The binder covers a patch of a DUF4440 domain-containing protein from Hyphomonadaceae where helices, strands and loops meet, mixing nonpolar side chains with scattered charges. It is an antibody Fv, with residues numbered sequentially along each chain. All structures and binding outcomes here are computed, and none has been measured.

Target sequence: MPDFSDIWDIEKQLWTGPAEEYDRLMAPHCVMVFPLPAGILKREKIIETVKLAPRWDHVEFDSETAVQSGEGTVTLAYVGRCLKDHDTYEAYCSSTYVKSDKGWQIVQHQQTPA

Starting antibody: VH: QVQLVQSGAEVKKPGSSVKVSCKASGGTLKIYYVSWVRQAPGQGLEWMGWIISLFGTTNYAQKFQGRVIITADESSNTAYMELNSLKSEDTAVYYCAKIPPPRASLGGKSLDFDGMIWGQGTMVTVSS VL: DIVLTQTPLSLPVSLGDQASISCRSSQSLLHSNGNTYLHWYLQKPGQSPKLLIYKVSYRASGVPDRFSGSGSGTDFTLKISRVEAEDLGVYFCSQVDSSARLTFGAGTKLELK

## Trial 1: Larger rings

What comes of heavy-chain tryptophan in place of Leu54 and tyrosines in place of Leu106 and Asp112? Leu54 lies against the target's Lys45 helix, Leu106 against its Leu14, Trp15, Met32 and His109, and Asp112 near its Asp87.

The variant underperforms the start in silico. Trp54 hydrogen-bonds to target Thr49, and Tyr106 to target Glu11, Ser95 and His109, while Tyr112 makes no steady contact. Burying polar groups may cost more than these bonds repay.

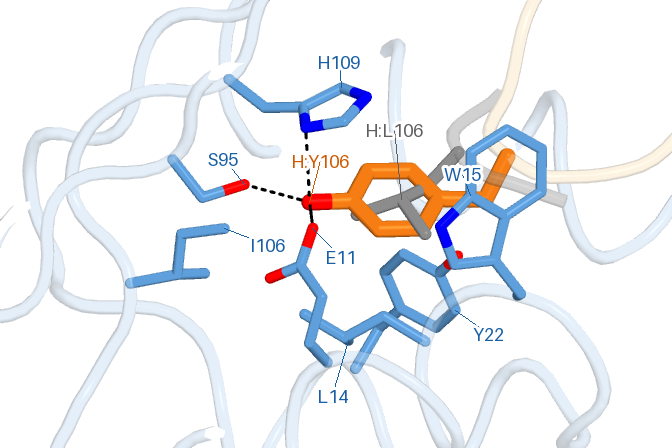
Tyrosine in place of heavy-chain Leu106 near target Glu11, Trp15 and His109, with the old side chain gray, the new orange and the target blue. The close-ups each come from a single predicted structure, whose polar contacts are dashed; the text counts only contacts that most of the models share.

## Trial 2: Replacing leucines

How about lysine in place of heavy-chain Leu106, from that largely nonpolar pocket, and serine in place of light-chain Leu29, which has no steady contact?

This is a poorer predicted binder. The pose shifts, Lys106 only grazes the target, and light-chain hydrogen bonds disappear. The pocket probably disfavors a charge.

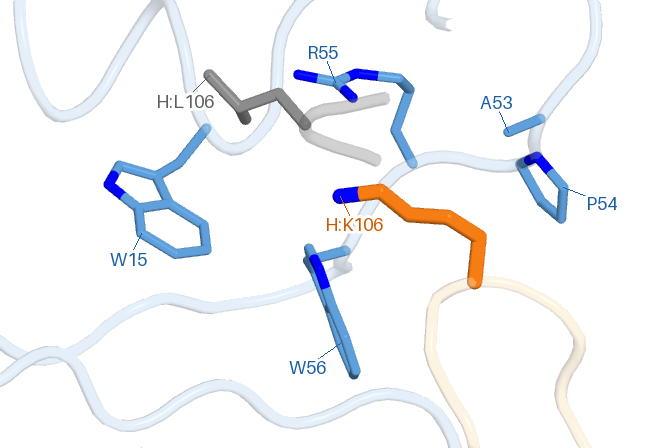
Lysine in place of heavy-chain Leu106, with target Trp15, Pro54 and Arg55.

## Trial 3: Methionine and positive charges

What follows from heavy-chain methionine in place of Ile31, lysine in place of Ser105 and arginine in place of Asp112? Ile31 touches target Leu52, Ser105 brushes target Phe34 and Arg55, and Asp112 sits near target Asp87.

The design underperforms badly in silico. No reliable binding arrangement emerges, so contacts cannot explain why.

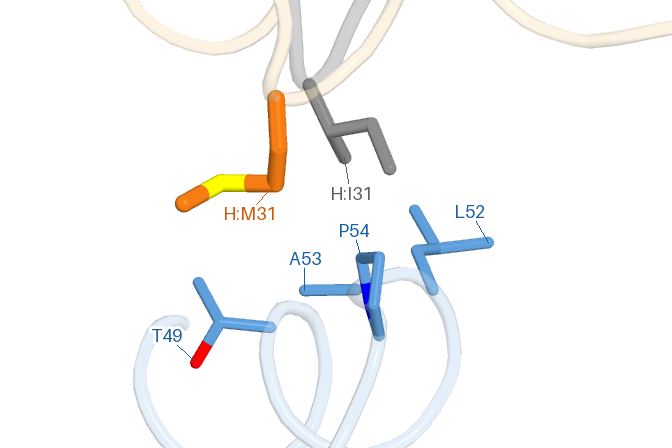
Methionine in place of heavy-chain Ile31, laid onto the earlier pose near target Leu52 and Ala53.

## Trial 4: Glutamine and arginines

Does it help to put heavy-chain glutamine in place of Tyr32 and arginine in place of Gly107, plus light-chain arginine in place of Ser32? Tyr32 lacks steady contact, Gly107 skims target Tyr22, Pro54 and Arg55, and Ser32 hydrogen-bonds to the backbone of target Ala114.

Predicted binding is much poorer, and the pose is uncertain. Arginine near target Arg55 might be repelled.

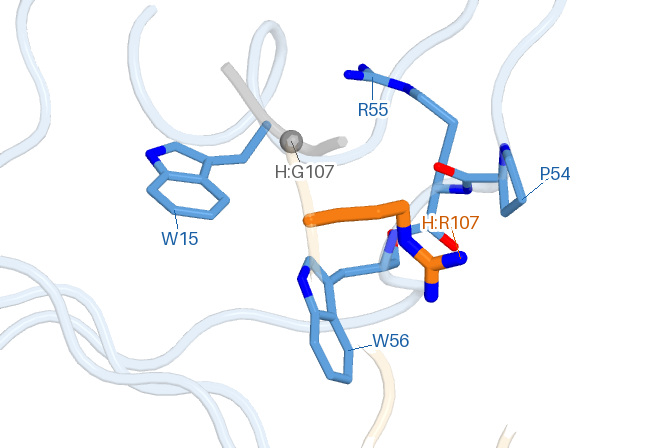
Arginine in place of heavy-chain Gly107, laid onto the earlier pose near target Pro54 and Arg55.

## Trial 5: Nonpolar swaps

What of heavy-chain isoleucine in place of Trp50, phenylalanine in place of Ile52 and valine in place of Arg103? Trp50 brushes target Pro37, Ile52 rests on it, and Arg103 grazes target Tyr89.

The combination underperforms in silico. Phe52 keeps Pro37 and Val103 reaches the target's Pro54 loop, but Ile50 loses touch and light-chain Lys55 loses a hydrogen bond. Those losses may outweigh the gain.

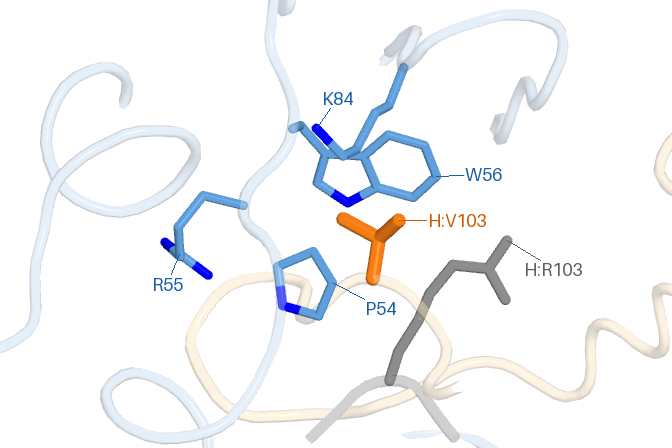
Valine in place of heavy-chain Arg103, with target Pro54, Arg55, Trp56 and Lys84.

## Trial 6: Proline and phenylalanine

How does the heavy chain take proline in place of Tyr32, which has no steady contact, and phenylalanine in place of Ser105, lightly touching target Phe34?

It yields a far poorer predicted binder, without a dependable pose. Proline may distort CDR-H1, or phenylalanine may crowd the interface.

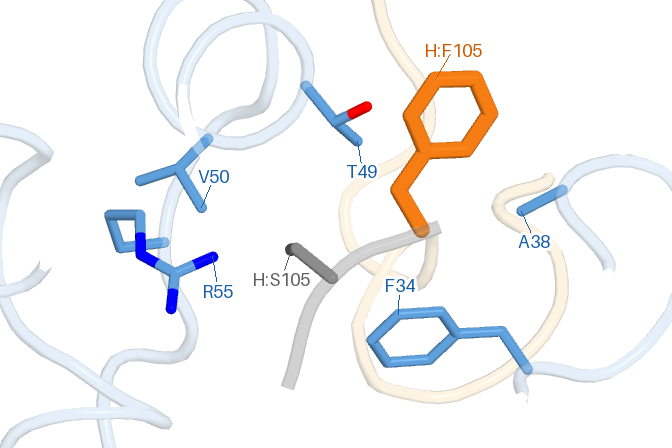
Phenylalanine in place of heavy-chain Ser105, near target Phe34, Thr49 and Arg55.

## Trial 7: Adjacent prolines

What happens with prolines in place of heavy-chain Lys109 and Ser110? Lys109 lies along target Pro54, Arg55 and Trp56, with a backbone hydrogen bond to Pro54 and its charge near target Lys84. Ser110 has no steady partner.

The pair outperforms the start in silico and becomes the running best. In a shifted pose, Pro109 covers the same loop plus Lys84, and Pro110 meets target Asp87. Stiffening CDR-H3 and removing repulsion plausibly offset the lost hydrogen bond.

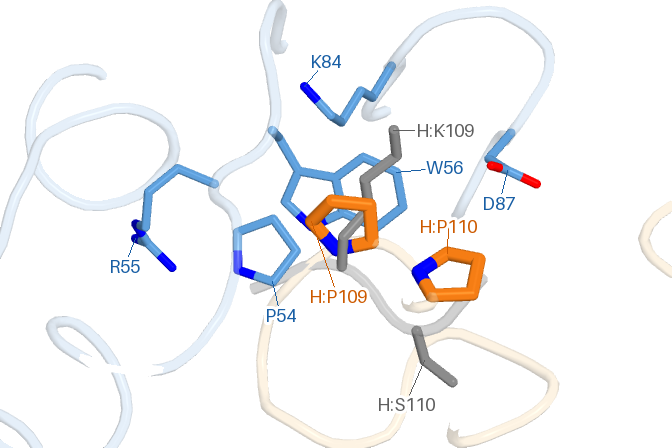
Prolines in place of heavy-chain Lys109 and Ser110, with target Pro54, Trp56, Lys84 and Asp87.

## Trial 8: A ring and opposite charges

What about heavy-chain phenylalanine in place of Leu106 and lysine in place of Pro109, with light-chain glutamate in place of Asn33? Leu106 now touches target Ala53, Pro109 covers the target's Pro54 loop, and Asn33 grazes target Thr88.

This underperforms the running best in silico. Phe106 finds target Phe34 and Thr49 and Glu33 stays peripheral, but Lys109 hardly holds the loop, suggesting proline fits better.

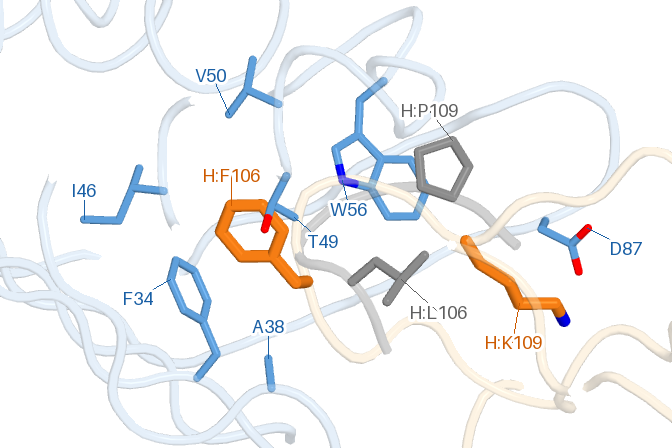
Lysine in place of heavy-chain Pro109 and phenylalanine in place of Leu106, with target Phe34, Thr49 and Trp56.

## Trial 9: Moving an aromatic

Can the heavy chain use methionine in place of Phe55 and tryptophan in place of Ala104? Phe55 covers target Pro37, Ala38 and Leu41, and Ala104 sits against target Trp56 and Tyr89.

The result is a much poorer predicted binder. Met55 and heavy-chain Thr57 both lose Pro37, and Trp104 loses Trp56. Position 55 may need a flat ring, and 104 something small.

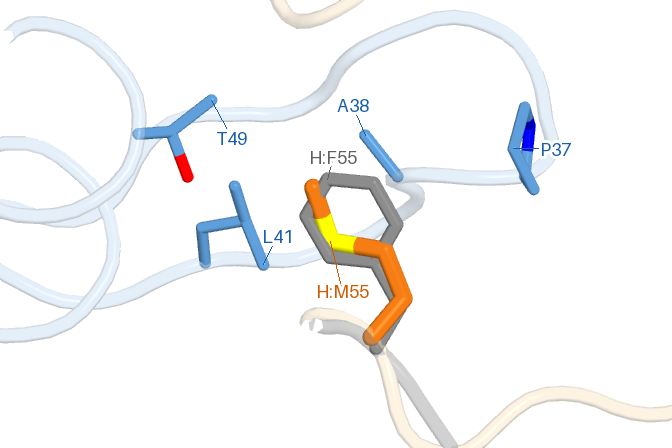
Methionine in place of heavy-chain Phe55, with target Pro37, Ala38 and Leu41.

## Trial 10: CDR-H2 and the CDR-H3 tip

What results from heavy-chain valine in place of Ile52, tyrosine in place of Phe55 and leucine in place of Gly107? Ile52 and Phe55 rest on target Pro37, while Gly107 hydrogen-bonds through its backbone to target Arg55.

A better predicted binder emerges, and all these swaps carry forward. The old contacts persist, Tyr55 adds a hydrogen bond to target Thr49, and Leu107 nestles among target Tyr22, Phe34, Thr49 and Val50. Filling that hollow probably helps, although no swap is tested alone.

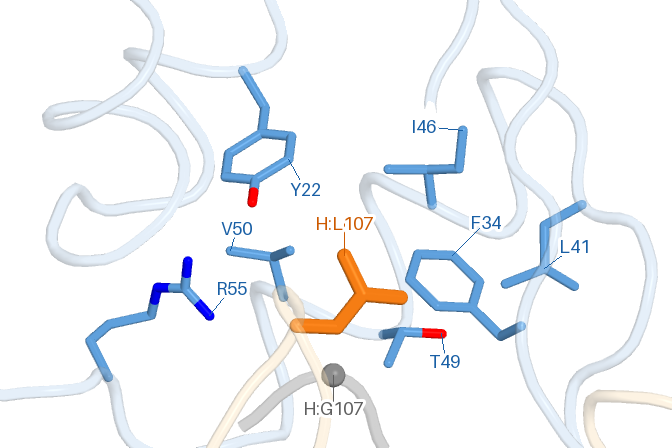
Leucine in place of heavy-chain Gly107, with target Tyr22, Phe34, Thr49 and Val50.

## Trial 11: Along CDR-H3

How about heavy-chain isoleucine in place of Arg103, leucine in place of Gly108 and tryptophan in place of Phe113? Arg103 touches target Pro35, Gly108 skims the target's Pro54 loop, and Phe113 lacks steady contact.

The design outperforms the running best in silico and replaces it. The new side chains hardly touch the target, so the benefit may be indirect. Heavy-chain Ala104 gains a backbone hydrogen bond to target Tyr89, Leu107 reaches target Ile46, and light-chain Lys55 forms a salt bridge with target Asp87.

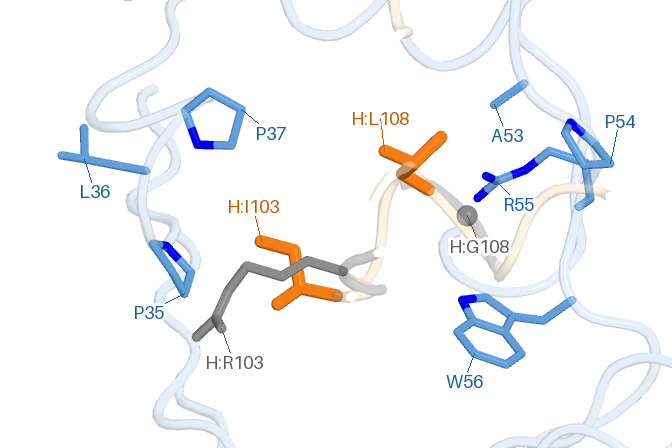
Isoleucine in place of heavy-chain Arg103 and leucine in place of Gly108, with target Pro35, Pro37 and Arg55.

## Trial 12: Glutamate and branched side chains

What follows from heavy-chain glutamate in place of Thr57, threonine in place of Ser105 and valine in place of Pro110? Thr57 hydrogen-bonds to the backbone of target Pro37, Ser105 touches target Phe34 and Trp56, and Pro110 meets target Trp56 and Asp87.

Predicted binding is poorer. Thr105 preserves its contacts, but Glu57 drops the hydrogen bond and Val110 leaves Trp56, either of which could matter.

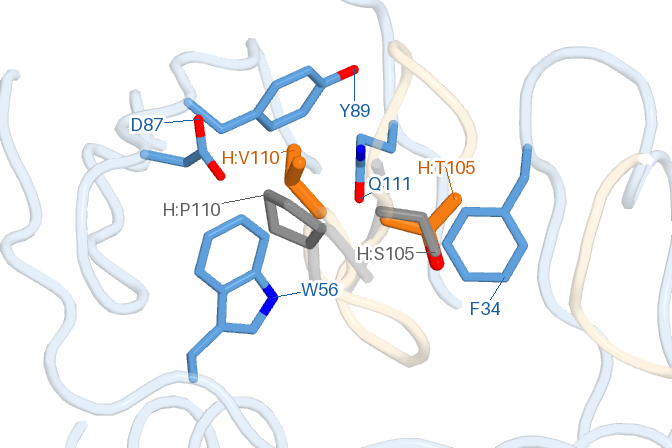
Threonine in place of heavy-chain Ser105 and valine in place of Pro110, with target Phe34, Trp56 and Asp87.

## Trial 13: Trimming side chains

What happens with heavy-chain phenylalanine in place of Tyr55 and glycines in place of Ile103 and Leu107? Tyr55 bonds to target Thr49, Ile103 grazes the target's Pro37 loop, and Leu107 fills the hollow.

The variant underperforms heavily in silico. The pose moves, the Thr49 bond vanishes and Gly107 leaves the hollow empty, likely weakening the loop's anchorage.

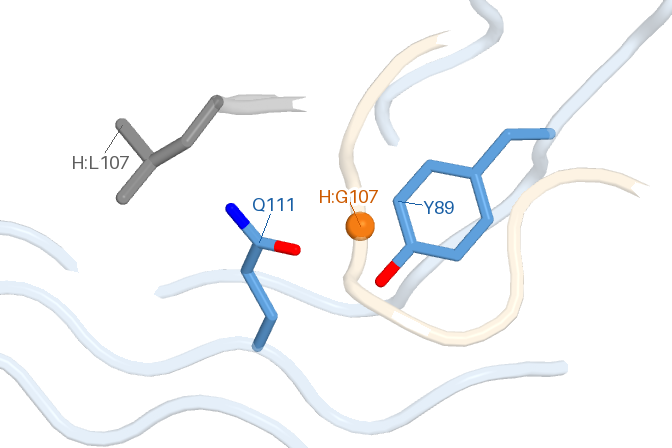
Glycine in place of heavy-chain Leu107, with target Tyr89 and Gln111.

## Trial 14: Glycines at the tip

And with heavy-chain phenylalanine in place of Tyr55 and glycines in place of Leu106 and Leu107? Tyr55 bonds to target Thr49, Leu106 occupies the target's Trp15 pocket, and Leu107 the hollow.

This is a far poorer predicted binder. The pose shifts and heavy-chain Ala104 and Ser105 lose backbone hydrogen bonds, suggesting the leucines also position their neighbors.

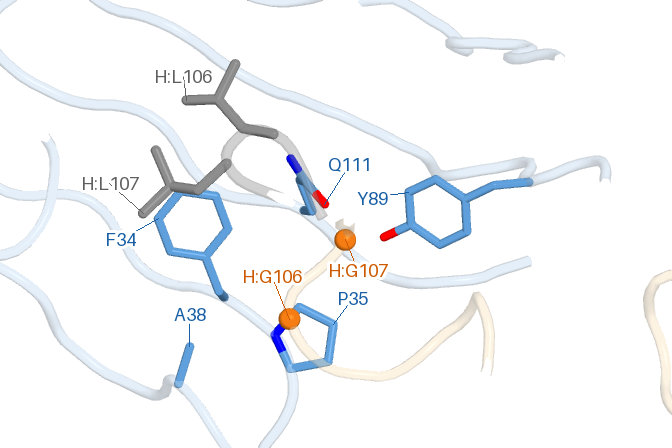
Glycines in place of heavy-chain Leu106 and Leu107, with target Phe34, Pro35 and Tyr89.

## Trial 15: Glycines with isoleucine

What if heavy-chain glycines in place of the buried Leu106 and Leu107 accompany isoleucine in place of Pro110, which touches target Trp56 and Asp87?

The design underperforms in silico. The glycines only skim the target in a shifted pose, and Ile110 loses contact. The decline is milder than in trial 14, perhaps because Tyr55 remains, though position 110 also differs.

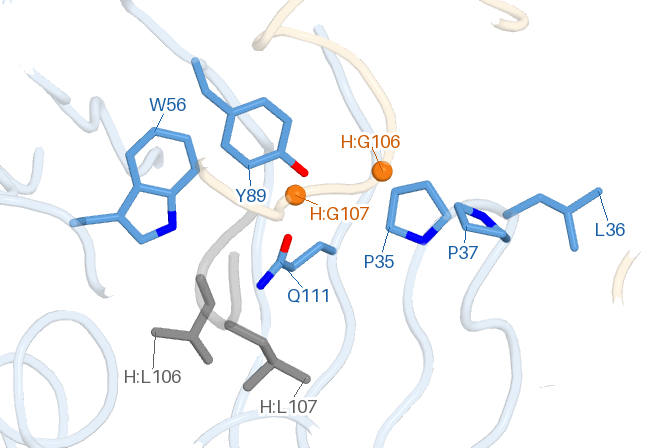
Glycines in place of heavy-chain Leu106 and Leu107, with target Pro37, Trp56 and Tyr89.

## Trial 16: Added bulk

How do heavy-chain methionines in place of Val52 and Ala104 fare alongside phenylalanine in place of Pro109? Val52 touches target Pro37, Ala104 target Trp56 and Tyr89, and Pro109 the target's Pro54 loop.

Predicted binding is far poorer. Met52 keeps Pro37, but the pose shifts, Met104 loses Tyr89 and Phe109 moves toward target Thr49. As in trial 9, bulk at 104 may be at fault.

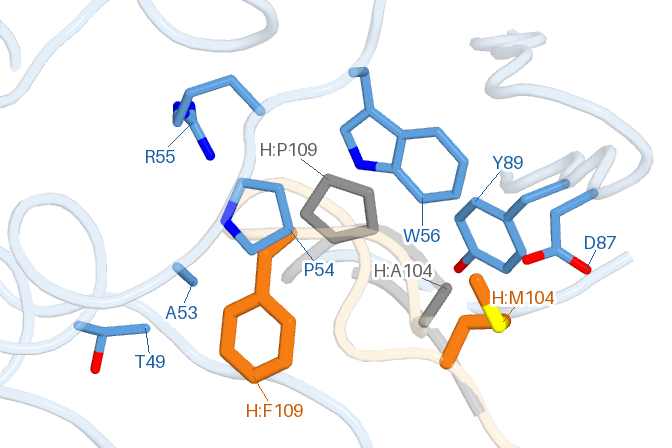
Phenylalanine in place of heavy-chain Pro109 and methionine in place of Ala104, with target Thr49, Pro54 and Tyr89.

## Trial 17: Amides and an isomer

What of heavy-chain asparagine in place of Lys30, isoleucine in place of Leu106 and glutamine in place of Leu107? Lys30 forms a salt bridge with target Glu48, and the leucines fill pocket and hollow.

The variant underperforms by a wide margin in silico. The salt bridge goes, Ile106 keeps target Phe34 but loses the deeper pocket, and Gln107 barely engages. Shape and nonpolar character both appear to matter.

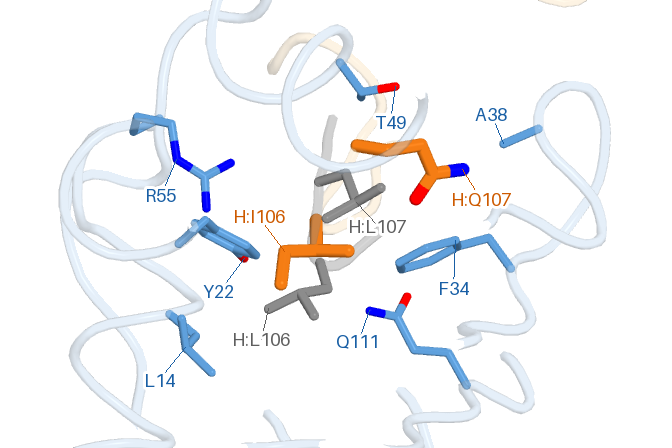
Isoleucine in place of heavy-chain Leu106 and glutamine in place of Leu107, with target Leu14, Tyr22 and Phe34.

## What the target wants

The best design combines the swaps of trials 7, 10 and 11 and is a far better predicted binder than the start.

Its sequence: VH: QVQLVQSGAEVKKPGSSVKVSCKASGGTLKIYYVSWVRQAPGQGLEWMGWIVSLYGTTNYAQKFQGRVIITADESSNTAYMELNSLKSEDTAVYYCAKIPPPIASLLLPPLDWDGMIWGQGTMVTVSS VL: DIVLTQTPLSLPVSLGDQASISCRSSQSLLHSNGNTYLHWYLQKPGQSPKLLIYKVSYRASGVPDRFSGSGSGTDFTLKISRVEAEDLGVYFCSQVDSSARLTFGAGTKLELK

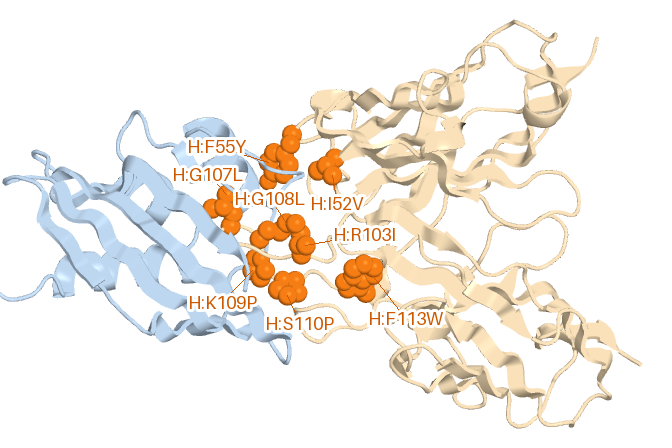
The final complex, with the target pale blue, the binder pale orange and changed side chains as orange spheres.

The predictions favor leucines at heavy-chain 106 and 107, filling the target's Trp15 pocket and the hollow beside its Tyr22 and Val50. Small residues at heavy-chain 104 and 105 seem to let the backbone bond to target Tyr89 and Trp56, with prolines at 109 and 110 resting against Trp56. Heavy-chain Tyr55 and Thr57 cover target Pro37 while offering hydrogen bonds, and heavy-chain Lys30 and light-chain Lys55 pair with target Glu48 and Asp87.

Since every trial combines swaps, these preferences are inferences. The predictions argue against bulk at heavy-chain 104 or 105, against charged, polar or glycine residues at 106 and 107, and against giving up the prolines.